Mutating a minibinder against a RimJ/RimL family N-acetyltransferase

The target is a RimJ/RimL family protein N-acetyltransferase from Idiomarinaceae, possibly a single domain of it.

Target sequence: MNLSNKKITGKFIELKSVAIEDMPLIHLIYRDEKTTEQARYYYQISIDKLSDIYRKRIDSSKEGCNIDFLIRKNSNREVIGVCTFKEIDFKIKTGEFGIMVHHKFWGSRAVIECFFLCFDFFYENLKLTTIKTAAFTTNRRSRALMQHLDIPLHSIKENVMVLEGEQKDDACYMINIEQWARIKAYLKKLLYS

Starting minibinder, 63 residues: MSPEEVAEDHVLDAKIYGYESLPEEERRALFEERLKEFDAMFPDLPPEERKKLVEKMKKALGL

The site on the target is mostly helical and includes the stretches from Trp106 to Ile112 and from Arg140 to His148. None of these binders has been made or assayed, so every structure and outcome is a prediction. Each round mutates the incumbent, meaning the best binder so far.

Round 1. The mutations p.Lys15Glu + p.Ile16Val reverse a charge and shorten a side chain in binder helix 1. The starting design has no reliable placement on the target, so its contacts are unknown. Predicted verdict: destabilizing for binding. The variant is also unplaced, and neither mutation can be blamed individually.

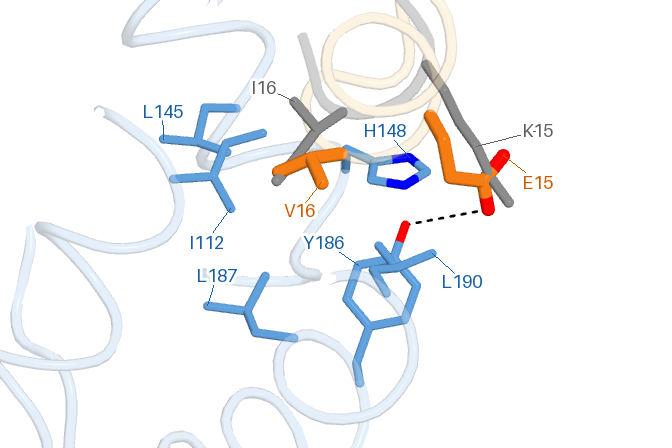
Binder p.Lys15Glu + p.Ile16Val near target Ile112, Leu145 and His148, with old side chains gray, new ones orange and target residues blue. Here and below, any dashes link polar atoms that lie close in one sampled model; a bond that most other predictions lack is treated as absent in the text.

Round 2. Next, p.Leu12Gln puts a polar amide in place of a helix 1 leucine with no assigned partner. The computed effect is unfavorable for binding. Hydrophobic character may matter here, though there is no dependable pose to confirm it.

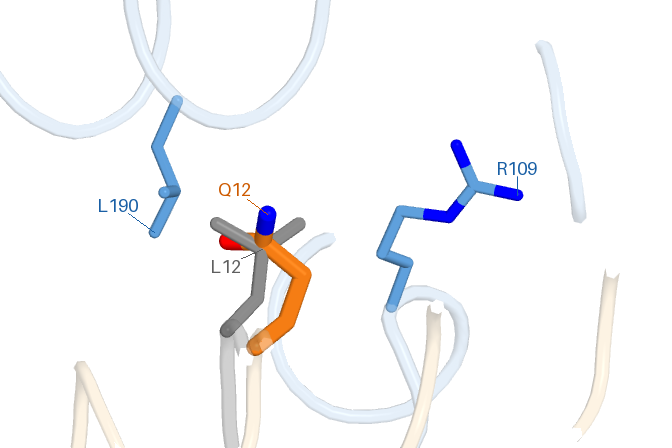
Binder p.Leu12Gln with target Arg109 and Leu190.

Round 3. The mutation p.Asp13Lys reverses the charge of a helix 1 aspartate whose contacts are unknown. It leaves a weaker predicted binder, still without a settled position. An arginine-rich site would plausibly prefer the acid.

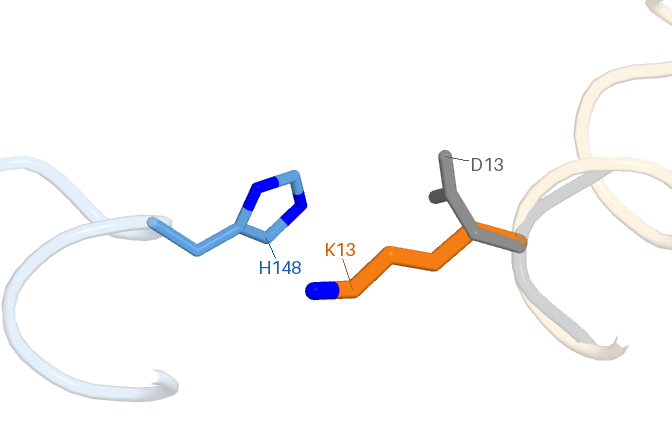
Binder p.Asp13Lys near target His148, with the old binder laid onto the new pose.

Round 4. With p.Leu12Trp, the leucine, still without known contacts, becomes a bulky aromatic. If it is introduced, the expected verdict is impairment. Docking remains uncertain, but together with the glutamine result this suggests that both size and polarity matter here.

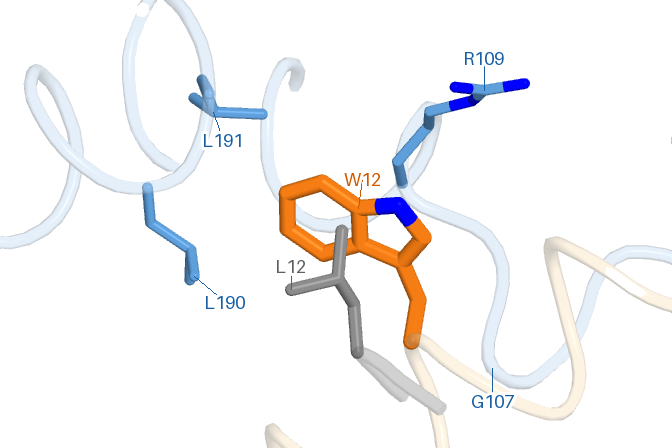
Binder p.Leu12Trp with target Gly107, Arg109, Leu190 and Leu191.

Round 5. The set p.Asp9Ala + p.Tyr17Phe + p.Arg34Lys removes a carboxylate and a hydroxyl from helix 1 and exchanges basic residues in helix 2, all without established partners. Predicted affinity decreases relative to the incumbent. No trustworthy contacts explain the drop, and the starting design stays.

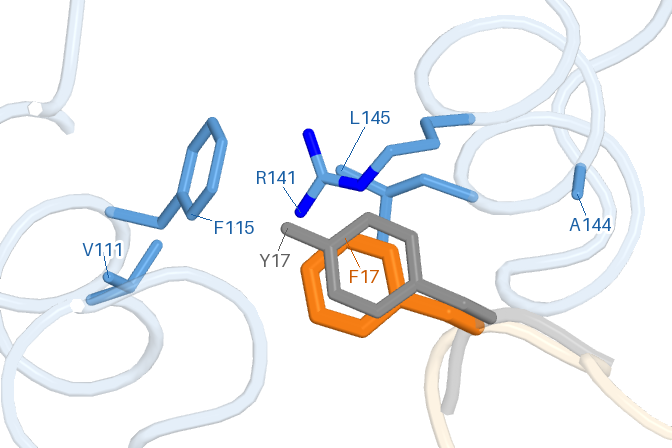
Binder p.Tyr17Phe with target Arg141, Ala144 and Leu145.

Round 6. The change is p.Val11Ile + p.Ser21Trp + p.Glu24Lys, the first two in helix 1 and the last in helix 2, none with known contacts. Predicted verdict: stabilizing for binding. A credible pose appears, in which binder Trp21 lies against target Arg140, Arg141 and Ala144 and shares a backbone hydrogen bond with Arg140. Binder Ile11 and Lys24 make no consistent contact. An indole suits the flat faces and aliphatic stems of arginines, though its contribution is not isolated. All three mutations are carried forward.

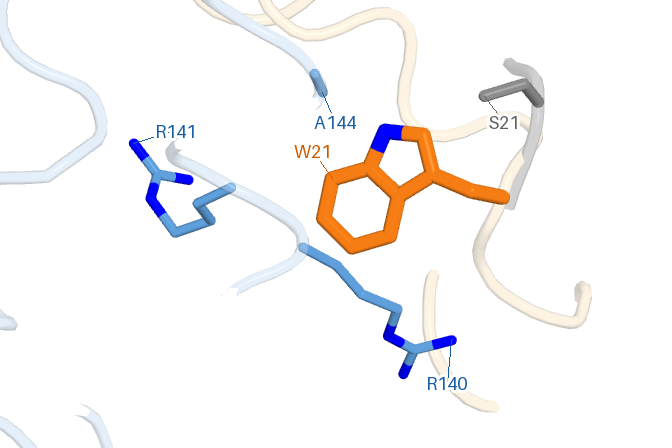
Binder p.Ser21Trp with target Arg140, Arg141 and Ala144.

Round 7. In helix 1, p.Glu5Asp + p.Tyr19Arg replaces a glutamate with no regular partner and a tyrosine hydrogen-bonded to target Arg141. The computed effect is strongly favorable for binding. Binder Asp5 forms a salt bridge and a backbone hydrogen bond with target Arg109, while binder Arg19 holds no lasting contact. Elsewhere, binder Lys15 meets target His148, binder Ile16 moves from target Ile112 to Leu145, binder Tyr17 trades target Leu145 for Arg140, and binder His10 leaves target Gly107. The helix appears to reseat, which either mutation could cause. Both enter the incumbent.

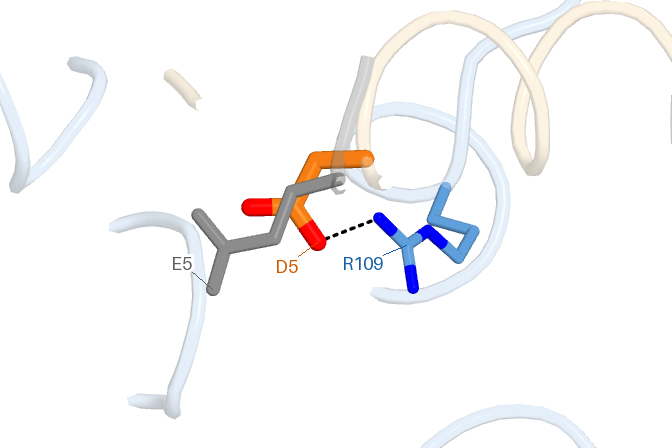
Binder p.Glu5Asp with target Arg109.

Round 8. The mutation p.Lys15Ala truncates the helix 1 lysine resting on target His148. It leaves a far weaker predicted binder that no longer docks reliably. A methyl group is probably too short to reach the histidine ring.

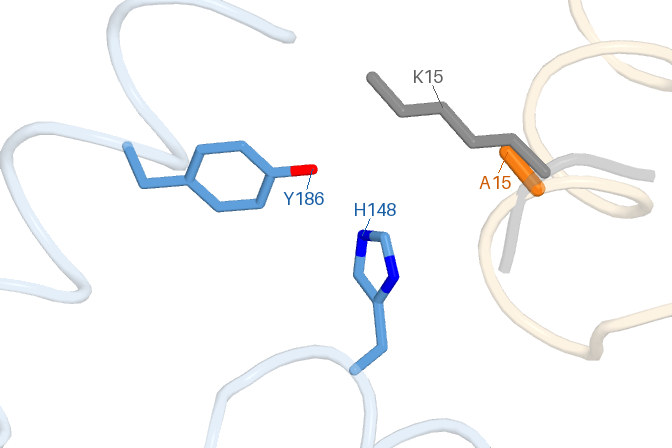
Binder p.Lys15Ala with target His148 and Tyr186.

Round 9. The pair p.Tyr17Glu + p.Trp21Ser replaces two helix 1 aromatics. The tyrosine touches target Arg140, Arg141 and Ala144, and the tryptophan now covers target Arg140, Arg143, Ala144 and Gln147. If both mutations are introduced, the expected verdict is severe impairment. The pose becomes uncertain, suggesting that an added acid cannot make up for lost ring surface, even beside arginines.

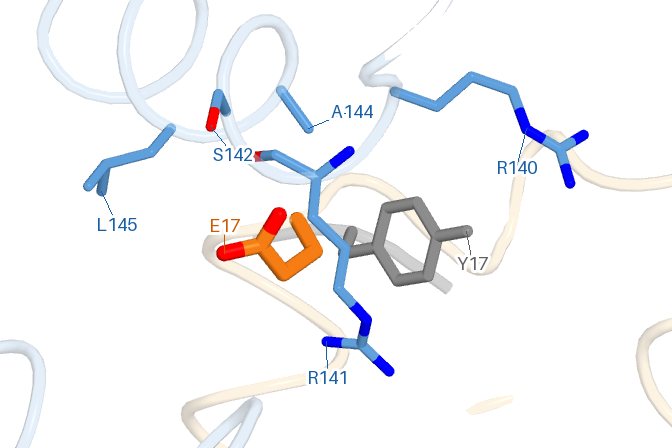
Binder p.Tyr17Glu near target Arg140, Arg141 and Ala144, with the variant laid onto the earlier design's pose.

Round 10. In helix 1, p.Glu8Ile replaces a glutamate salt-bridged to target Arg109. Predicted affinity increases over the incumbent. Binder Ile8 now leans against that arginine. Binder Asp5 and Asp9 pair with its charge, so nonpolar cover may be worth more than another acid. The mutation is kept.

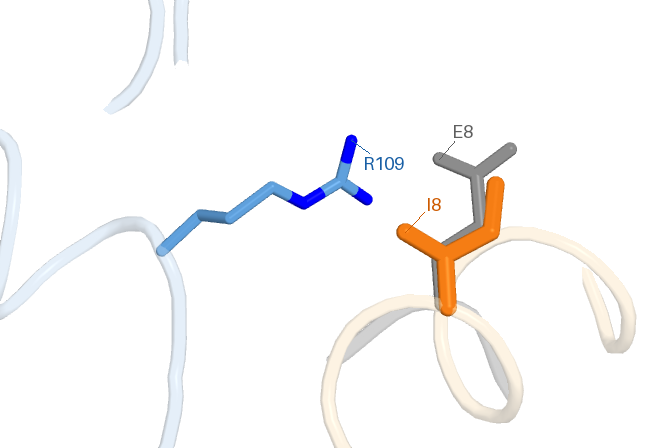
Binder p.Glu8Ile with target Arg109.

Round 11. The change is p.Leu12Met + p.Lys15Gln, at residues touching target Leu190 and His148, respectively. Predicted verdict: about neutral for binding. Binder Met12 keeps target Leu190 and also reaches Ser108, Arg109 and Ile112, while binder Gln15 only grazes target His148. A gain may offset a loss, or both substitutes may be similar enough in size to serve. The incumbent stands.

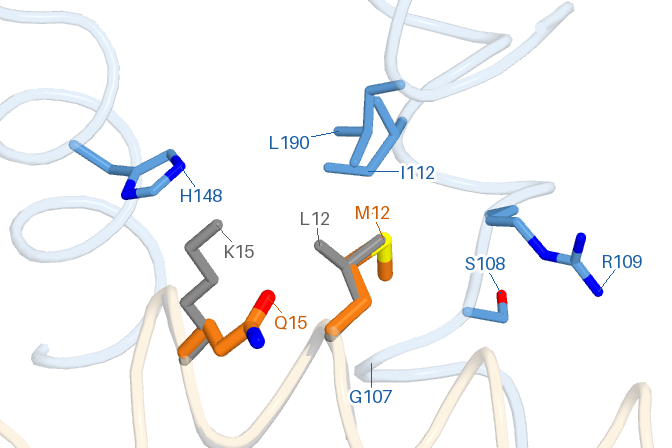
Binder p.Leu12Met + p.Lys15Gln with target Ser108, Arg109, Ile112, His148 and Leu190.

Round 12. The pair p.Ile16Leu + p.Glu33Trp alters an isoleucine seated on target Leu145 and His148 and a helix 2 glutamate salt-bridged to target Lys34. The computed effect is strongly unfavorable for binding, and no dependable pose remains. The shifted branch point, the lost charge pair or the added bulk could each be responsible.

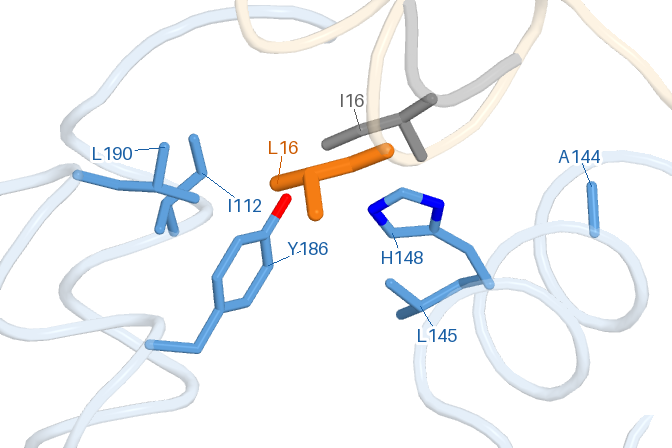
Binder p.Ile16Leu with target Ile112, Leu145 and His148.

Round 13. The mutation p.His10Phe changes a helix 1 histidine that has no persistent target contact. It leaves a predicted binder about as good as before. The phenylalanine finds no partner either, which probably explains the indifference, and it is not adopted.

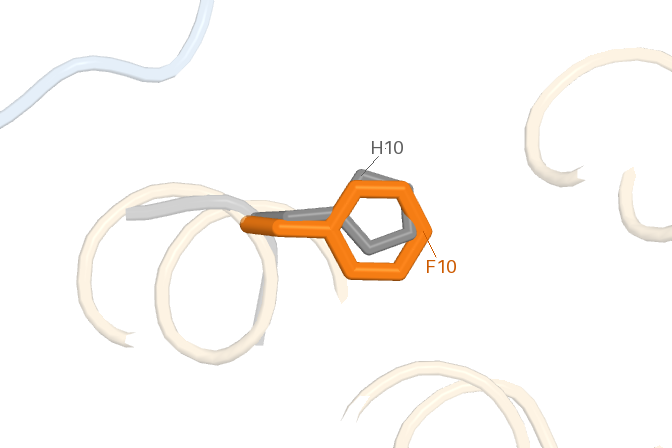
Binder p.His10Phe, with no target residue close enough to draw.

Round 14. The pair p.Tyr17Arg + p.Leu22Ile replaces the tyrosine lying on target Arg140, Arg141 and Ala144 and a loop leucine that brushes Arg140. If both go in, the expected verdict is severe impairment. The binder loses its defined placement, plausibly because the new arginine is repelled by those of the target, although the loop mutation may contribute.

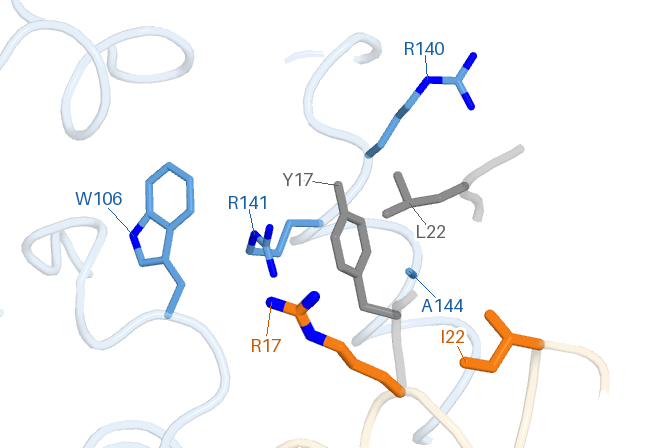
Binder p.Tyr17Arg + p.Leu22Ile with target Trp106, Arg140, Arg141 and Ala144.

Round 15. The set p.Trp21Asn + p.Glu26Trp + p.Leu30Tyr replaces the indole over target Arg140, Arg143, Ala144 and Gln147 and, in helix 2, a glutamate paired with target Arg140 and a leucine skimming target Arg141. Predicted affinity falls far below the incumbent's, with no clear docking position. Loss of the ring and the salt bridge are likely causes, but crowding by the new aromatics is also possible.

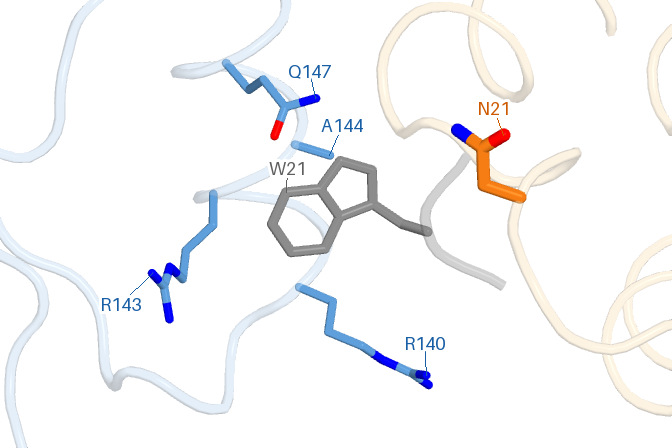
Binder p.Trp21Asn near target Arg140, Arg143, Ala144 and Gln147, with the variant laid onto the earlier design's pose.

Round 16. The change is p.Asp9Lys + p.Glu33Ala. Binder Asp9 sits against target Ser108 and Arg109, pairing with the arginine's charge and hydrogen-bonding to its backbone, and binder Glu33 pairs with target Lys34. Predicted verdict: strongly destabilizing for binding. The pose becomes unreliable, probably because the salt bridges vanish and a lysine now faces positive charge. Each mutation's share is unknown.

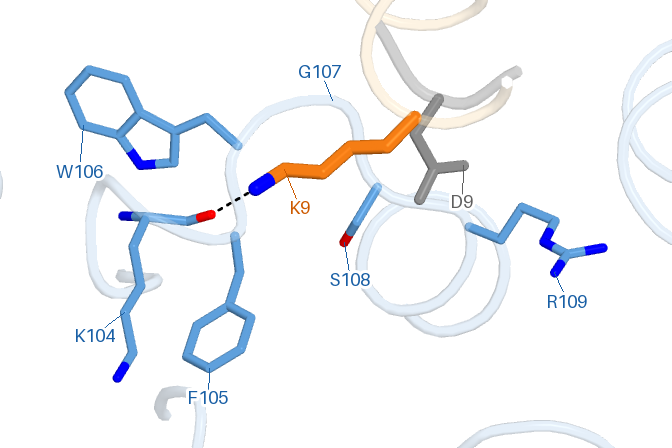
Binder p.Asp9Lys with target Trp106, Gly107, Ser108 and Arg109.

Round 17. The mutation p.Tyr17Phe removes only the hydroxyl from the ring on target Arg140, Arg141 and Ala144. The computed effect is strongly unfavorable for binding. Binder Phe17 settles on target Arg141 and Leu145. Binder Asp5 loses its backbone hydrogen bond with target Arg109, binder Leu12 shifts from target Leu190 to Arg109, and binder Trp21 leaves target Arg140. The hydroxyl may keep the ring in polar surroundings and so align the helix, though no specific hydrogen bond accounts for this.

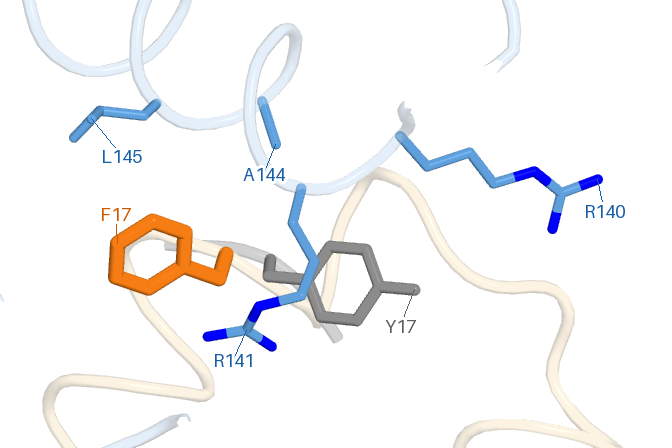
Binder p.Tyr17Phe with target Arg140, Arg141, Ala144 and Leu145.

The best design is the incumbent from round 10, carrying p.Glu5Asp + p.Glu8Ile + p.Val11Ile + p.Tyr19Arg + p.Ser21Trp + p.Glu24Lys. It is predicted to bind far better than the start, through a confidently modelled interface.

Final sequence: MSPEDVAIDHILDAKIYGREWLPKEERRALFEERLKEFDAMFPDLPPEERKKLVEKMKKALGL

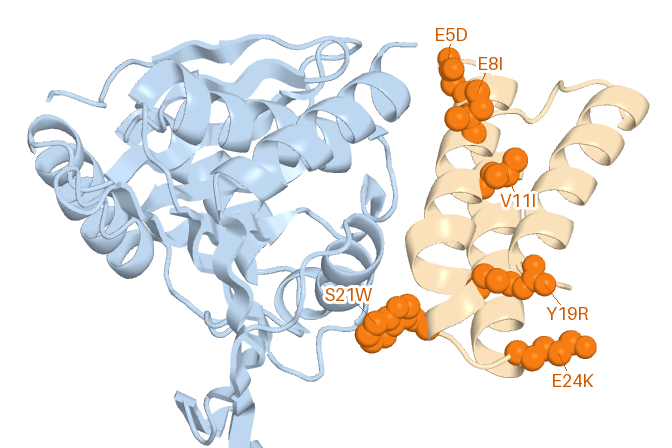
The final complex, with the target pale blue, the binder pale orange and side chains that differ from the start as orange spheres.

The predictions favor a binder whose first helix offers acids and close packing to a basic surface. Binder Asp5 and Asp9 pair with target Arg109, while position 8 does better covering it with isoleucine. Binder Asp13, Glu26 and Glu33 pair with target Arg141, Arg140 and Lys34, respectively. Binder Glu20 and Arg34 add hydrogen bonds to target Gln147 and the Trp106 backbone, though neither is tested alone.

For packing, the predictions favor tyrosine at binder position 17 and tryptophan at 21, both over target Arg140 and Ala144. Position 12 suits a medium hydrophobic side chain, 15 one long enough to reach target His148, and 16 probably isoleucine against target Leu145. Position 10 tolerates phenylalanine without gain.

Single mutations argue against glutamine or tryptophan at binder position 12, lysine at 13, alanine at 15 and phenylalanine at 17. Combined mutations argue, less directly, against positive charge at 9, either charge at 17, small polar residues at 21 and removing the acids at 26 and 33.